Mutations in an antibody Fv against a Bacillaceae ABC transporter subunit

A tyrosine stands out on a helical face of the target, where loops from both antibody chains meet it. The target is the ATPase subunit of an ABC-type phosphate/phosphonate transport system from Bacillaceae, or possibly one domain of it.

Target: MEKEHYIKIKQDELIKFKELFFNFQYESERLENVLCGFLNDHNLGTLFLNWLMQQKKQSESDDMINEVYGDIDELITRFNYYFLNN

Starting Fv: VH: EVQLQQSGGELAKPGASVKMSCKSSGYTSEISFVHWAKQAAGAGLEWIGYIIPVFDFTAYNAAFKGKATLAADKSSSTAYMAAAALTSEDSAVYYCARYDKQGKVYWGQGTTLTVSS VL: DVLMTQAPLTLPVSLGDQASISCRSSQAVLRIGGNSMLEWYLQKPGQSPALLIYKASNRFSGVPDRFSGSGSGTDFTLKISRVEAEDLGVYYCFQAGSTENTFGGGTKLEIK

Predicted starting complex, target first:
Amino acid sequence: MEKEHYIKIKQDELIKFKELFFNFQYESERLENVLCGFLNDHNLGTLFLNWLMQQKKQSESDDMINEVYGDIDELITRFNYYFLNN
Amino acid sequence: EVQLQQSGGELAKPGASVKMSCKSSGYTSEISFVHWAKQAAGAGLEWIGYIIPVFDFTAYNAAFKGKATLAADKSSSTAYMAAAALTSEDSAVYYCARYDKQGKVYWGQGTTLTVSS
Amino acid sequence: DVLMTQAPLTLPVSLGDQASISCRSSQAVLRIGGNSMLEWYLQKPGQSPALLIYKASNRFSGVPDRFSGSGSGTDFTLKISRVEAEDLGVYYCFQAGSTENTFGGGTKLEIK
Repeated sequence: MEKEHYIKIKQDELIKFKELFFNFQYESERLENVLCGFLNDHNLGTLFLNWLMQQKKQSESDDMINEVYGDIDELITRFNYYFLNN
Repeated sequence: EVQLQQSGGELAKPGASVKMSCKSSGYTSEISFVHWAKQAAGAGLEWIGYIIPVFDFTAYNAAFKGKATLAADKSSSTAYMAAAALTSEDSAVYYCARYDKQGKVYWGQGTTLTVSS
Repeated sequence: DVLMTQAPLTLPVSLGDQASISCRSSQAVLRIGGNSMLEWYLQKPGQSPALLIYKASNRFSGVPDRFSGSGSGTDFTLKISRVEAEDLGVYYCFQAGSTENTFGGGTKLEIK
């Protein structure tokens, strides 16, 4: 509890994050690169991975999380590898 | 500069368990994977699984689920692989490998496990 | 399960020959950041494997430029333009980046 710091995302940063999601035409790879590029540029990669780990824990008791996000283990692996290499 | 030092060879009887270690020296990457692989004598490499120590997150080859257990001690930069219910088919050299942030891969020297009756 | 099939299993060559090793996966190899997550390793006798190629086509630091990797999707190739004695050993492809990772069966490069 005290050992984990959650960085509160400022309202301005949240609005920018939403615009990235809504302003892009979808190719899966292009969206991934834009999102991860934004996260890298703001040093938010580890925060995002911690958030995915929280979603994984919640998915043990809430099947809708798996329906919304898909295979969380694959997401954790994929983004961990991305941030390790960038 | 970064080395992975694996624990010494093991001799075990069928049905026993073993725990081997893989210690990184000079390693500082926070989110690196530690992969484990098996190589039986005269055979190819077989992927066992990985652990991401900072998250205590593991993934396993289906063939090794229930056979292998991966763990890590973050404070000592050491990863572990345990294997249970040993048979002669578990006799092999076991390797650990770790990715760093520059894409370099460091391999341990291997730990030889011999399971004999 | 993702299966990785290498060909040939044994590749006899004369020094100075070109060598070509193929790796085929049963499913498209994962792409992360636009890169196919496929690696090539060389294991010399009595040694641990050593990385040659990562992300399908990138040579690892210190690897001679006679090694080149290519391919995408399910079909990948490692080429050695002029085989030297230090290149002998067993070559493995490896698909990475998911919760299911797989080595190919290996290709032994040996002198004719």

Nothing here is measured: the structures and effects on binding are a prediction model's presumably sensible guesses. Numbering is sequential along each chain, and residues without a heavy-chain or light-chain label belong to the target. The tyrosine is Y81, initially surrounded by heavy-chain F33 and Y99 and light-chain I32 and M37.

Heavy-chain F57L, in CDR-H2, is predicted to be harmful. The phenylalanine lies against M53, K56, D73 and I76, whereas the leucine cannot be placed reliably. This patch may need a broad ring, and phenylalanine stays.

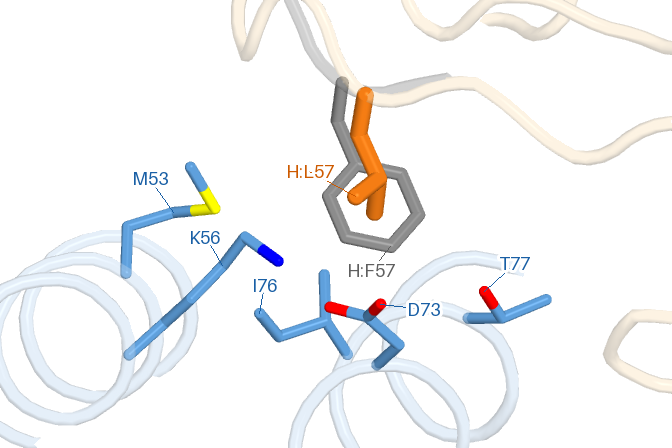
Heavy-chain F57L near M53, K56, D73 and I76, with the old side chain gray, the new one orange and target residues blue. Each close-up shows one of several predicted models, with close polar atoms joined by dashes; some don't hold up in repeat predictions, and the text doesn't count them.

Light-chain R31M, in CDR-L1, is predicted to be harmless. Methionine gives up the salt bridge to E29 but keeps the backbone hydrogen bond to R78, suggesting that the charge pair adds little. Like every neutral mutation here, it is not carried forward.

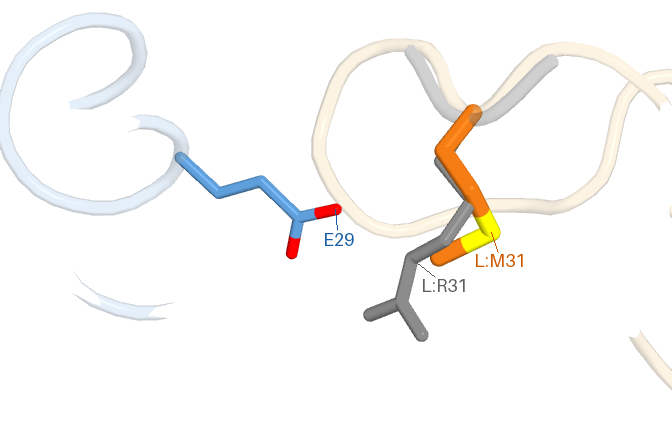
Light-chain R31M beside target E29.

With light-chain I32V, predicted binding is about the same. The shorter valine no longer reaches R78 but still rests against Y81 and Y82, which may be the more important partners.

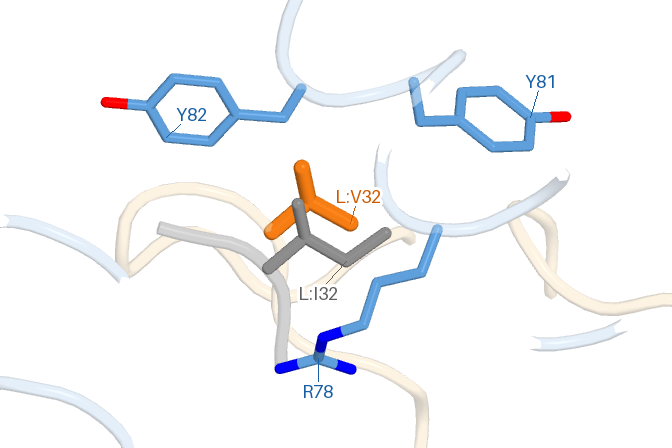
Light-chain I32V with target R78, Y81 and Y82.

Heavy-chain I31Y, in CDR-H1, makes the modelled interaction stronger. Tyrosine preserves isoleucine's contacts with F83 and L84 and its backbone hydrogen bond to N80. It also lies against G45, L49 and N80 and hydrogen-bonds to the backbone and side chain of T46, while heavy-chain E30 gains its own bond to T46. A long ring with a polar tip seems well suited to bridging these two helical stretches. This variant becomes the best design so far.

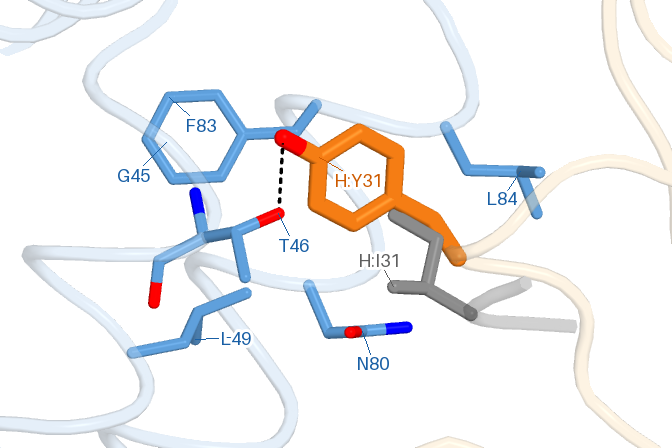
Heavy-chain I31Y among target G45, T46, L49, N80, F83 and L84.

Heavy-chain F33I brings a predicted gain and is kept. Isoleucine holds on to Y81 and L84 but drops the ring's contacts with T77 and N80, and heavy-chain F55 now reaches target N50. The smaller side chain may let the loops settle differently, though the contacts alone do not establish why it helps.

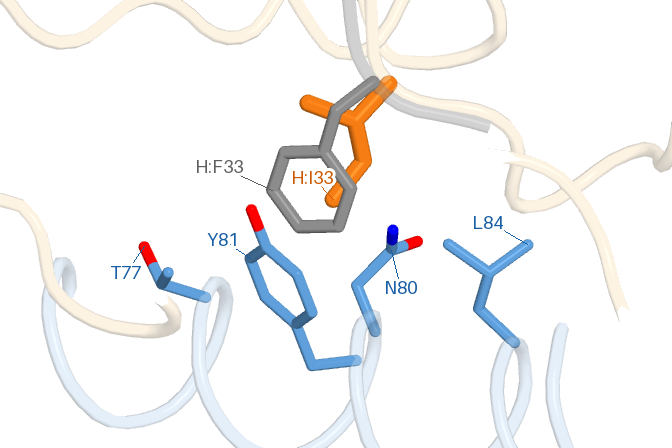
Heavy-chain F33I with target T77, N80, Y81 and L84.

Heavy-chain F55Q, in CDR-H2, is predicted to be advantageous. Glutamine meets L49 and M53 as the ring does, but replaces simple contact with N50 by a hydrogen bond. Its methylenes and terminal amide plausibly match this partly greasy, partly polar patch. It joins heavy-chain I31Y and F33I in the best design so far.

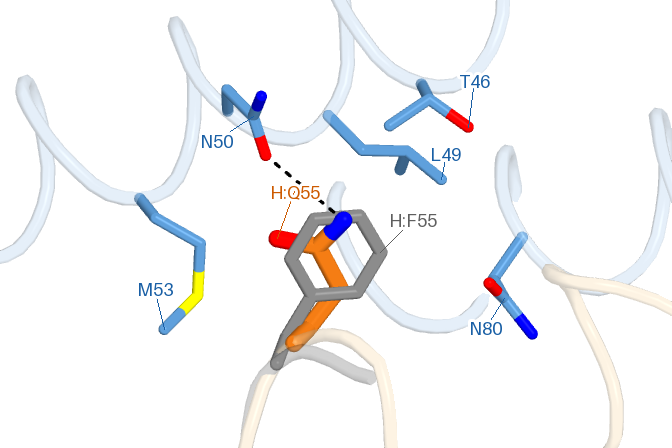
Heavy-chain F55Q near target L49, N50 and M53.

Light-chain S98P, in CDR-L3, gives a large predicted loss. Serine hydrogen-bonds to E74, while proline sits against E74 and T77 and makes a backbone hydrogen bond to T77. Next door, light-chain T99 loses its contact with D73 and its hydrogen bonds to E74. Proline's constrained backbone probably distorts the loop at this acidic patch.

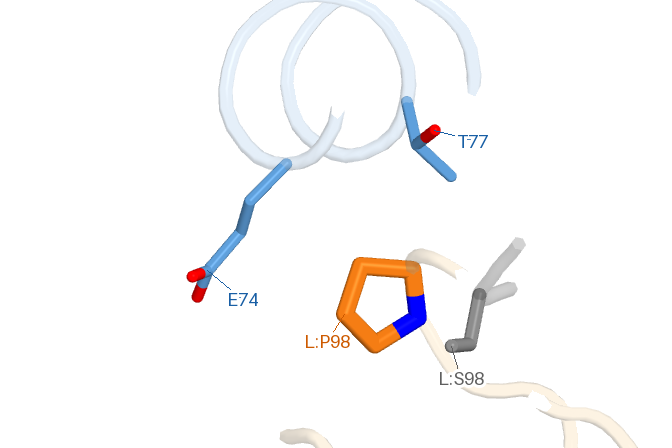
Light-chain S98P beside target E74 and T77.

With heavy-chain Y31N, predicted binding is much weaker. Asparagine only brushes T46 and L84, apparently too short to span the surface that tyrosine covers. Heavy-chain E30 loses its bond to T46, heavy-chain Q55 switches its hydrogen bond from N50 to N80, and light-chain K55 loses contact with N85.

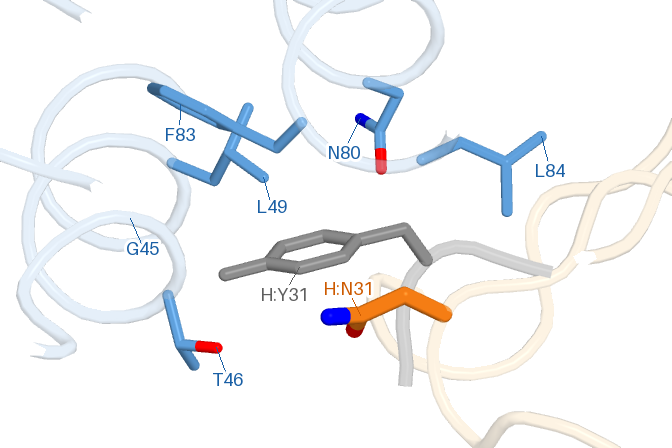
Heavy-chain Y31N with target T46, L49, N80 and L84.

Heavy-chain Y31H is predicted to be damaging. Of tyrosine's partners, histidine retains only L84, and heavy-chain Q55 leaves L49 and again trades N50 for N80. A smaller polar ring seems to lack the necessary reach.

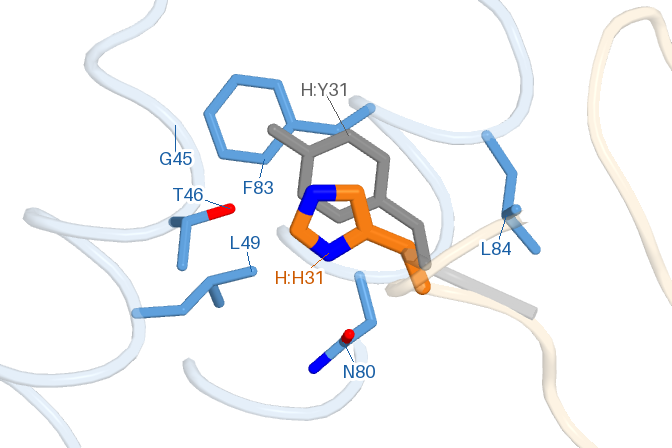
Heavy-chain Y31H near target T46, L49, F83 and L84.

The modelled interaction gets much weaker with heavy-chain S32P. Both serine and proline merely graze L84, so the cause is probably indirect. Heavy-chain E30 loses its bond to T46 and heavy-chain Y31 no longer rests against N80, consistent with proline bending CDR-H1 out of position.

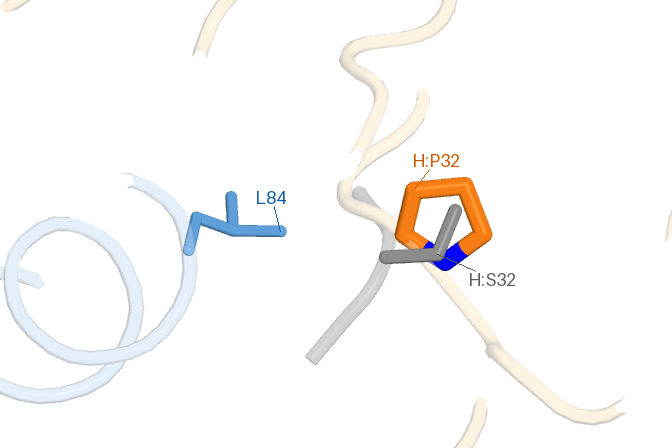
Heavy-chain S32P beside target L84.

Light-chain S98G is predicted to be tolerated, with no gain. Glycine loses the hydrogen bond to E74 and makes only faint contact with E74 and T77. The serine hydroxyl therefore looks dispensable, which supports a backbone explanation for proline's effect here.

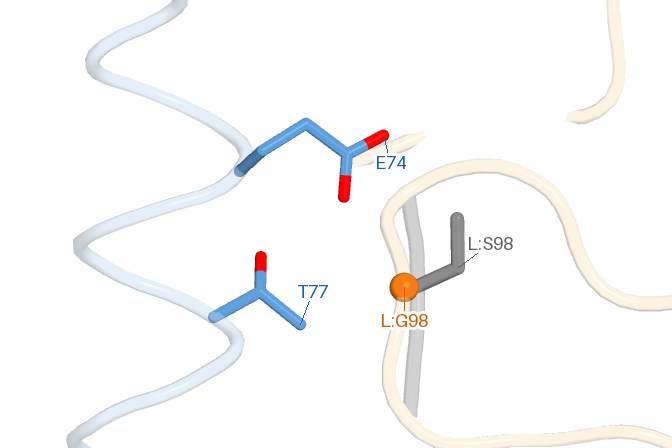
Light-chain S98G with target E74 and T77.

Light-chain G33Y, in CDR-L1, leaves predicted binding essentially unchanged. Where glycine hardly meets the target, tyrosine lies against N33, C36, Y82 and N85 and hydrogen-bonds to N40 and the backbone of C36 and G37. Heavy-chain Y31 also recovers a side-chain bond to T46 that is absent from the best design so far, while light-chain I32 loses R78. The contacts do not explain why so much added surface yields nothing.

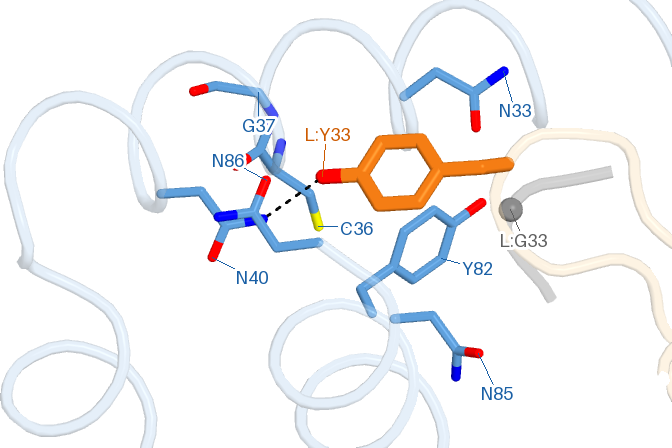
Light-chain G33Y among target N33, C36, G37, N40, Y82 and N85.

Heavy-chain Y31L is a predicted loss. Tyrosine's broad contact and hydrogen bonds give way to a glancing touch on L84, and heavy-chain Q55 comes off L49. Hydrophobic character alone appears insufficient.

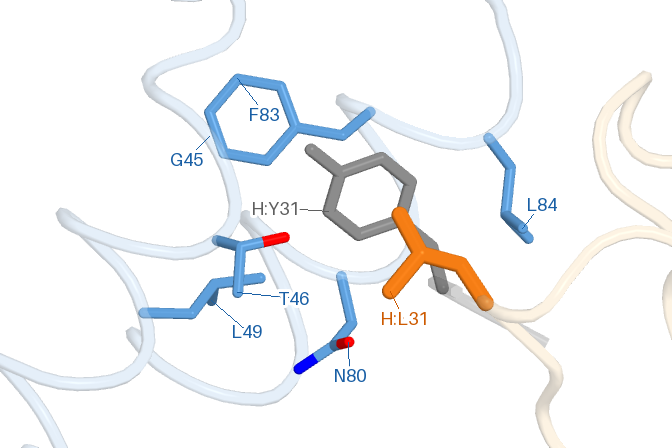
Heavy-chain Y31L with target T46, L49, F83 and L84.

For heavy-chain Y31W, predicted binding is weaker. Tryptophan covers much the same surface as tyrosine and keeps the backbone bond to N80, but touches T46 without hydrogen-bonding to its backbone. This points to a role for the tyrosine hydroxyl, although the bulkier ring may also fit less well.

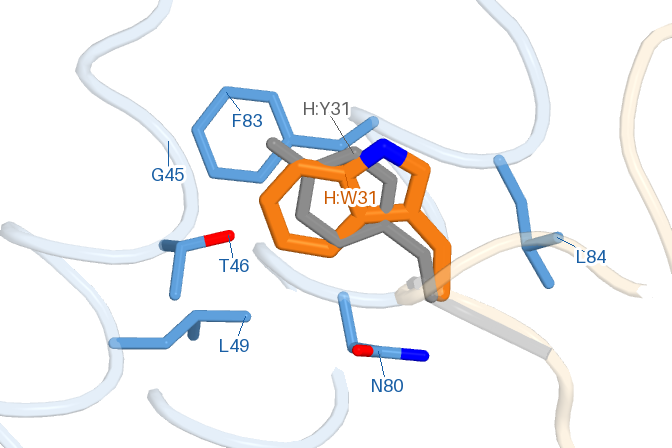
Heavy-chain Y31W among target G45, T46, L49, N80, F83 and L84.

Heavy-chain D100W, in CDR-H3, is predicted to be neutral. Aspartate and tryptophan each just skim L84, so the added bulk seems to find nothing to hold.

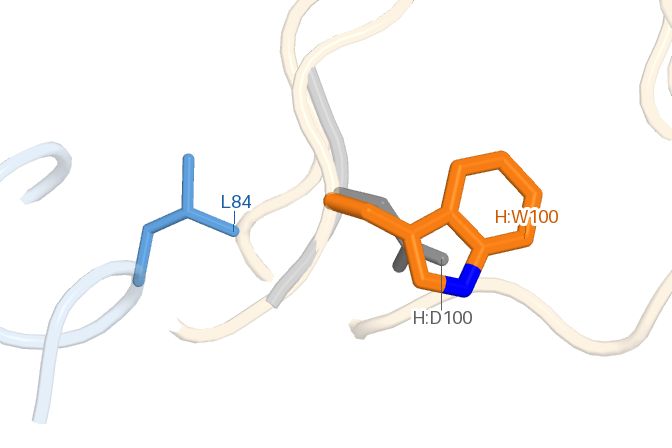
Heavy-chain D100W beside target L84.

The modelled interaction holds steady with heavy-chain K101I. Lysine lies at the fringe of F83 and L84, and isoleucine at the fringe of L84 alone. Neither appears close enough to matter.

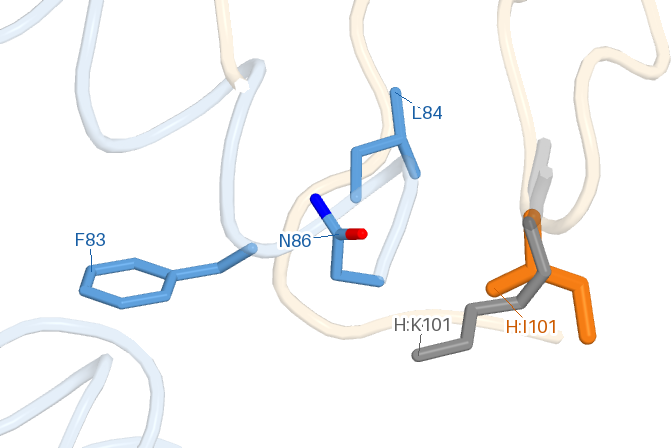
Heavy-chain K101I near target F83, L84 and N86.

Light-chain T99K, in CDR-L3, is predicted to be harmful. Lysine forms a salt bridge with D71 and stays against D73, but loses threonine's hold on E74, including the side-chain and backbone hydrogen bonds. A close fit to E74 seems worth more than an opposite charge on a long, flexible side chain.

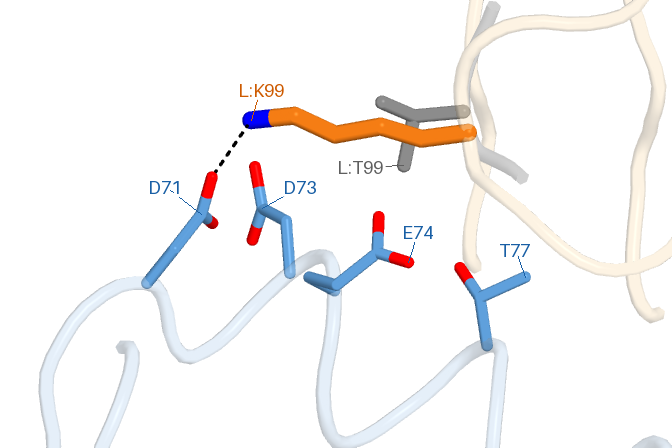
Light-chain T99K with target D71, D73, E74 and T77.

Heavy-chain Y99H, in CDR-H3, brings neither a predicted gain nor a loss. Tyrosine leans on Y81, whereas histidine scarcely reaches Y81 or L84. The other side chains around Y81 may be enough to hold it.

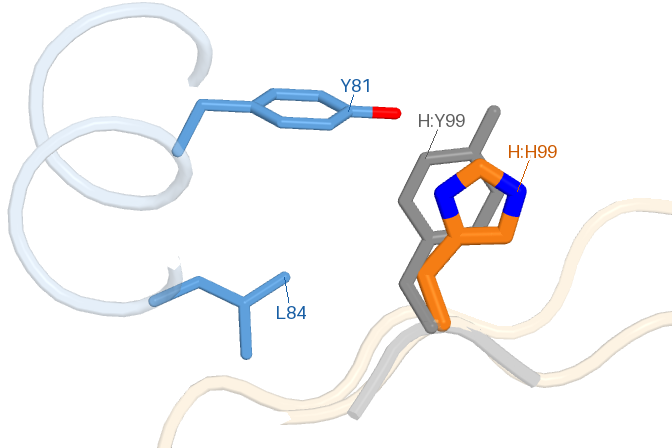
Heavy-chain Y99H beside target Y81 and L84.

The best design overall carries heavy-chain I31Y, F33I and F55Q, with the light chain unchanged. Its predicted binding is much stronger than that of the starting Fv, and its interface is modelled with confidence.

Final Fv: VH: EVQLQQSGGELAKPGASVKMSCKSSGYTSEYSIVHWAKQAAGAGLEWIGYIIPVQDFTAYNAAFKGKATLAADKSSSTAYMAAAALTSEDSAVYYCARYDKQGKVYWGQGTTLTVSS VL: DVLMTQAPLTLPVSLGDQASISCRSSQAVLRIGGNSMLEWYLQKPGQSPALLIYKASNRFSGVPDRFSGSGSGTDFTLKISRVEAEDLGVYYCFQAGSTENTFGGGTKLEIK

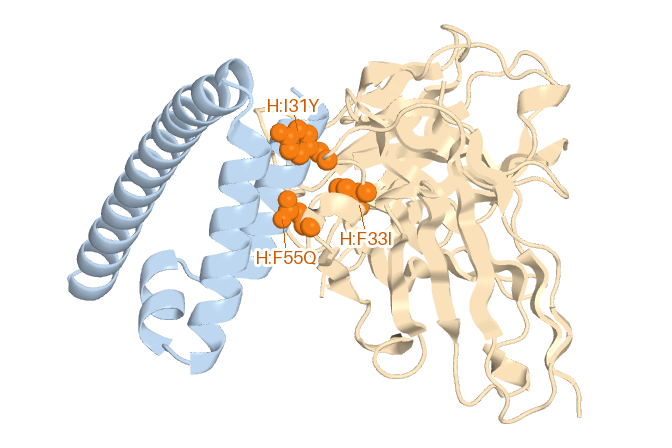
The final complex, with the target pale blue, the binder pale orange and the side chains of heavy-chain I31Y, F33I and F55Q as orange spheres.

The predictions favor a binder that bridges the target's G45 to M53 and D73 to N85 stretches. Heavy-chain position 31 does best with tyrosine, which combines broad contact with a hydrogen bond to the T46 backbone; isoleucine, asparagine, histidine, leucine and tryptophan all fall short. Heavy-chain 33 prefers isoleucine to phenylalanine against Y81 and L84, heavy-chain 55 an amide that can bond to N50, and heavy-chain 57 an aromatic ring over M53 and I76. At light-chain 99, a short hydroxyl side chain bonded to E74 is favored over lysine.

The models argue against proline at heavy-chain 32 or light-chain 98, each beside a residue that anchors its loop. They show no benefit from a ring at light-chain 33 or from the hydrophobic replacements at heavy-chain 100 and 101, so added bulk or contact alone is a poor guide to predicted binding on this target.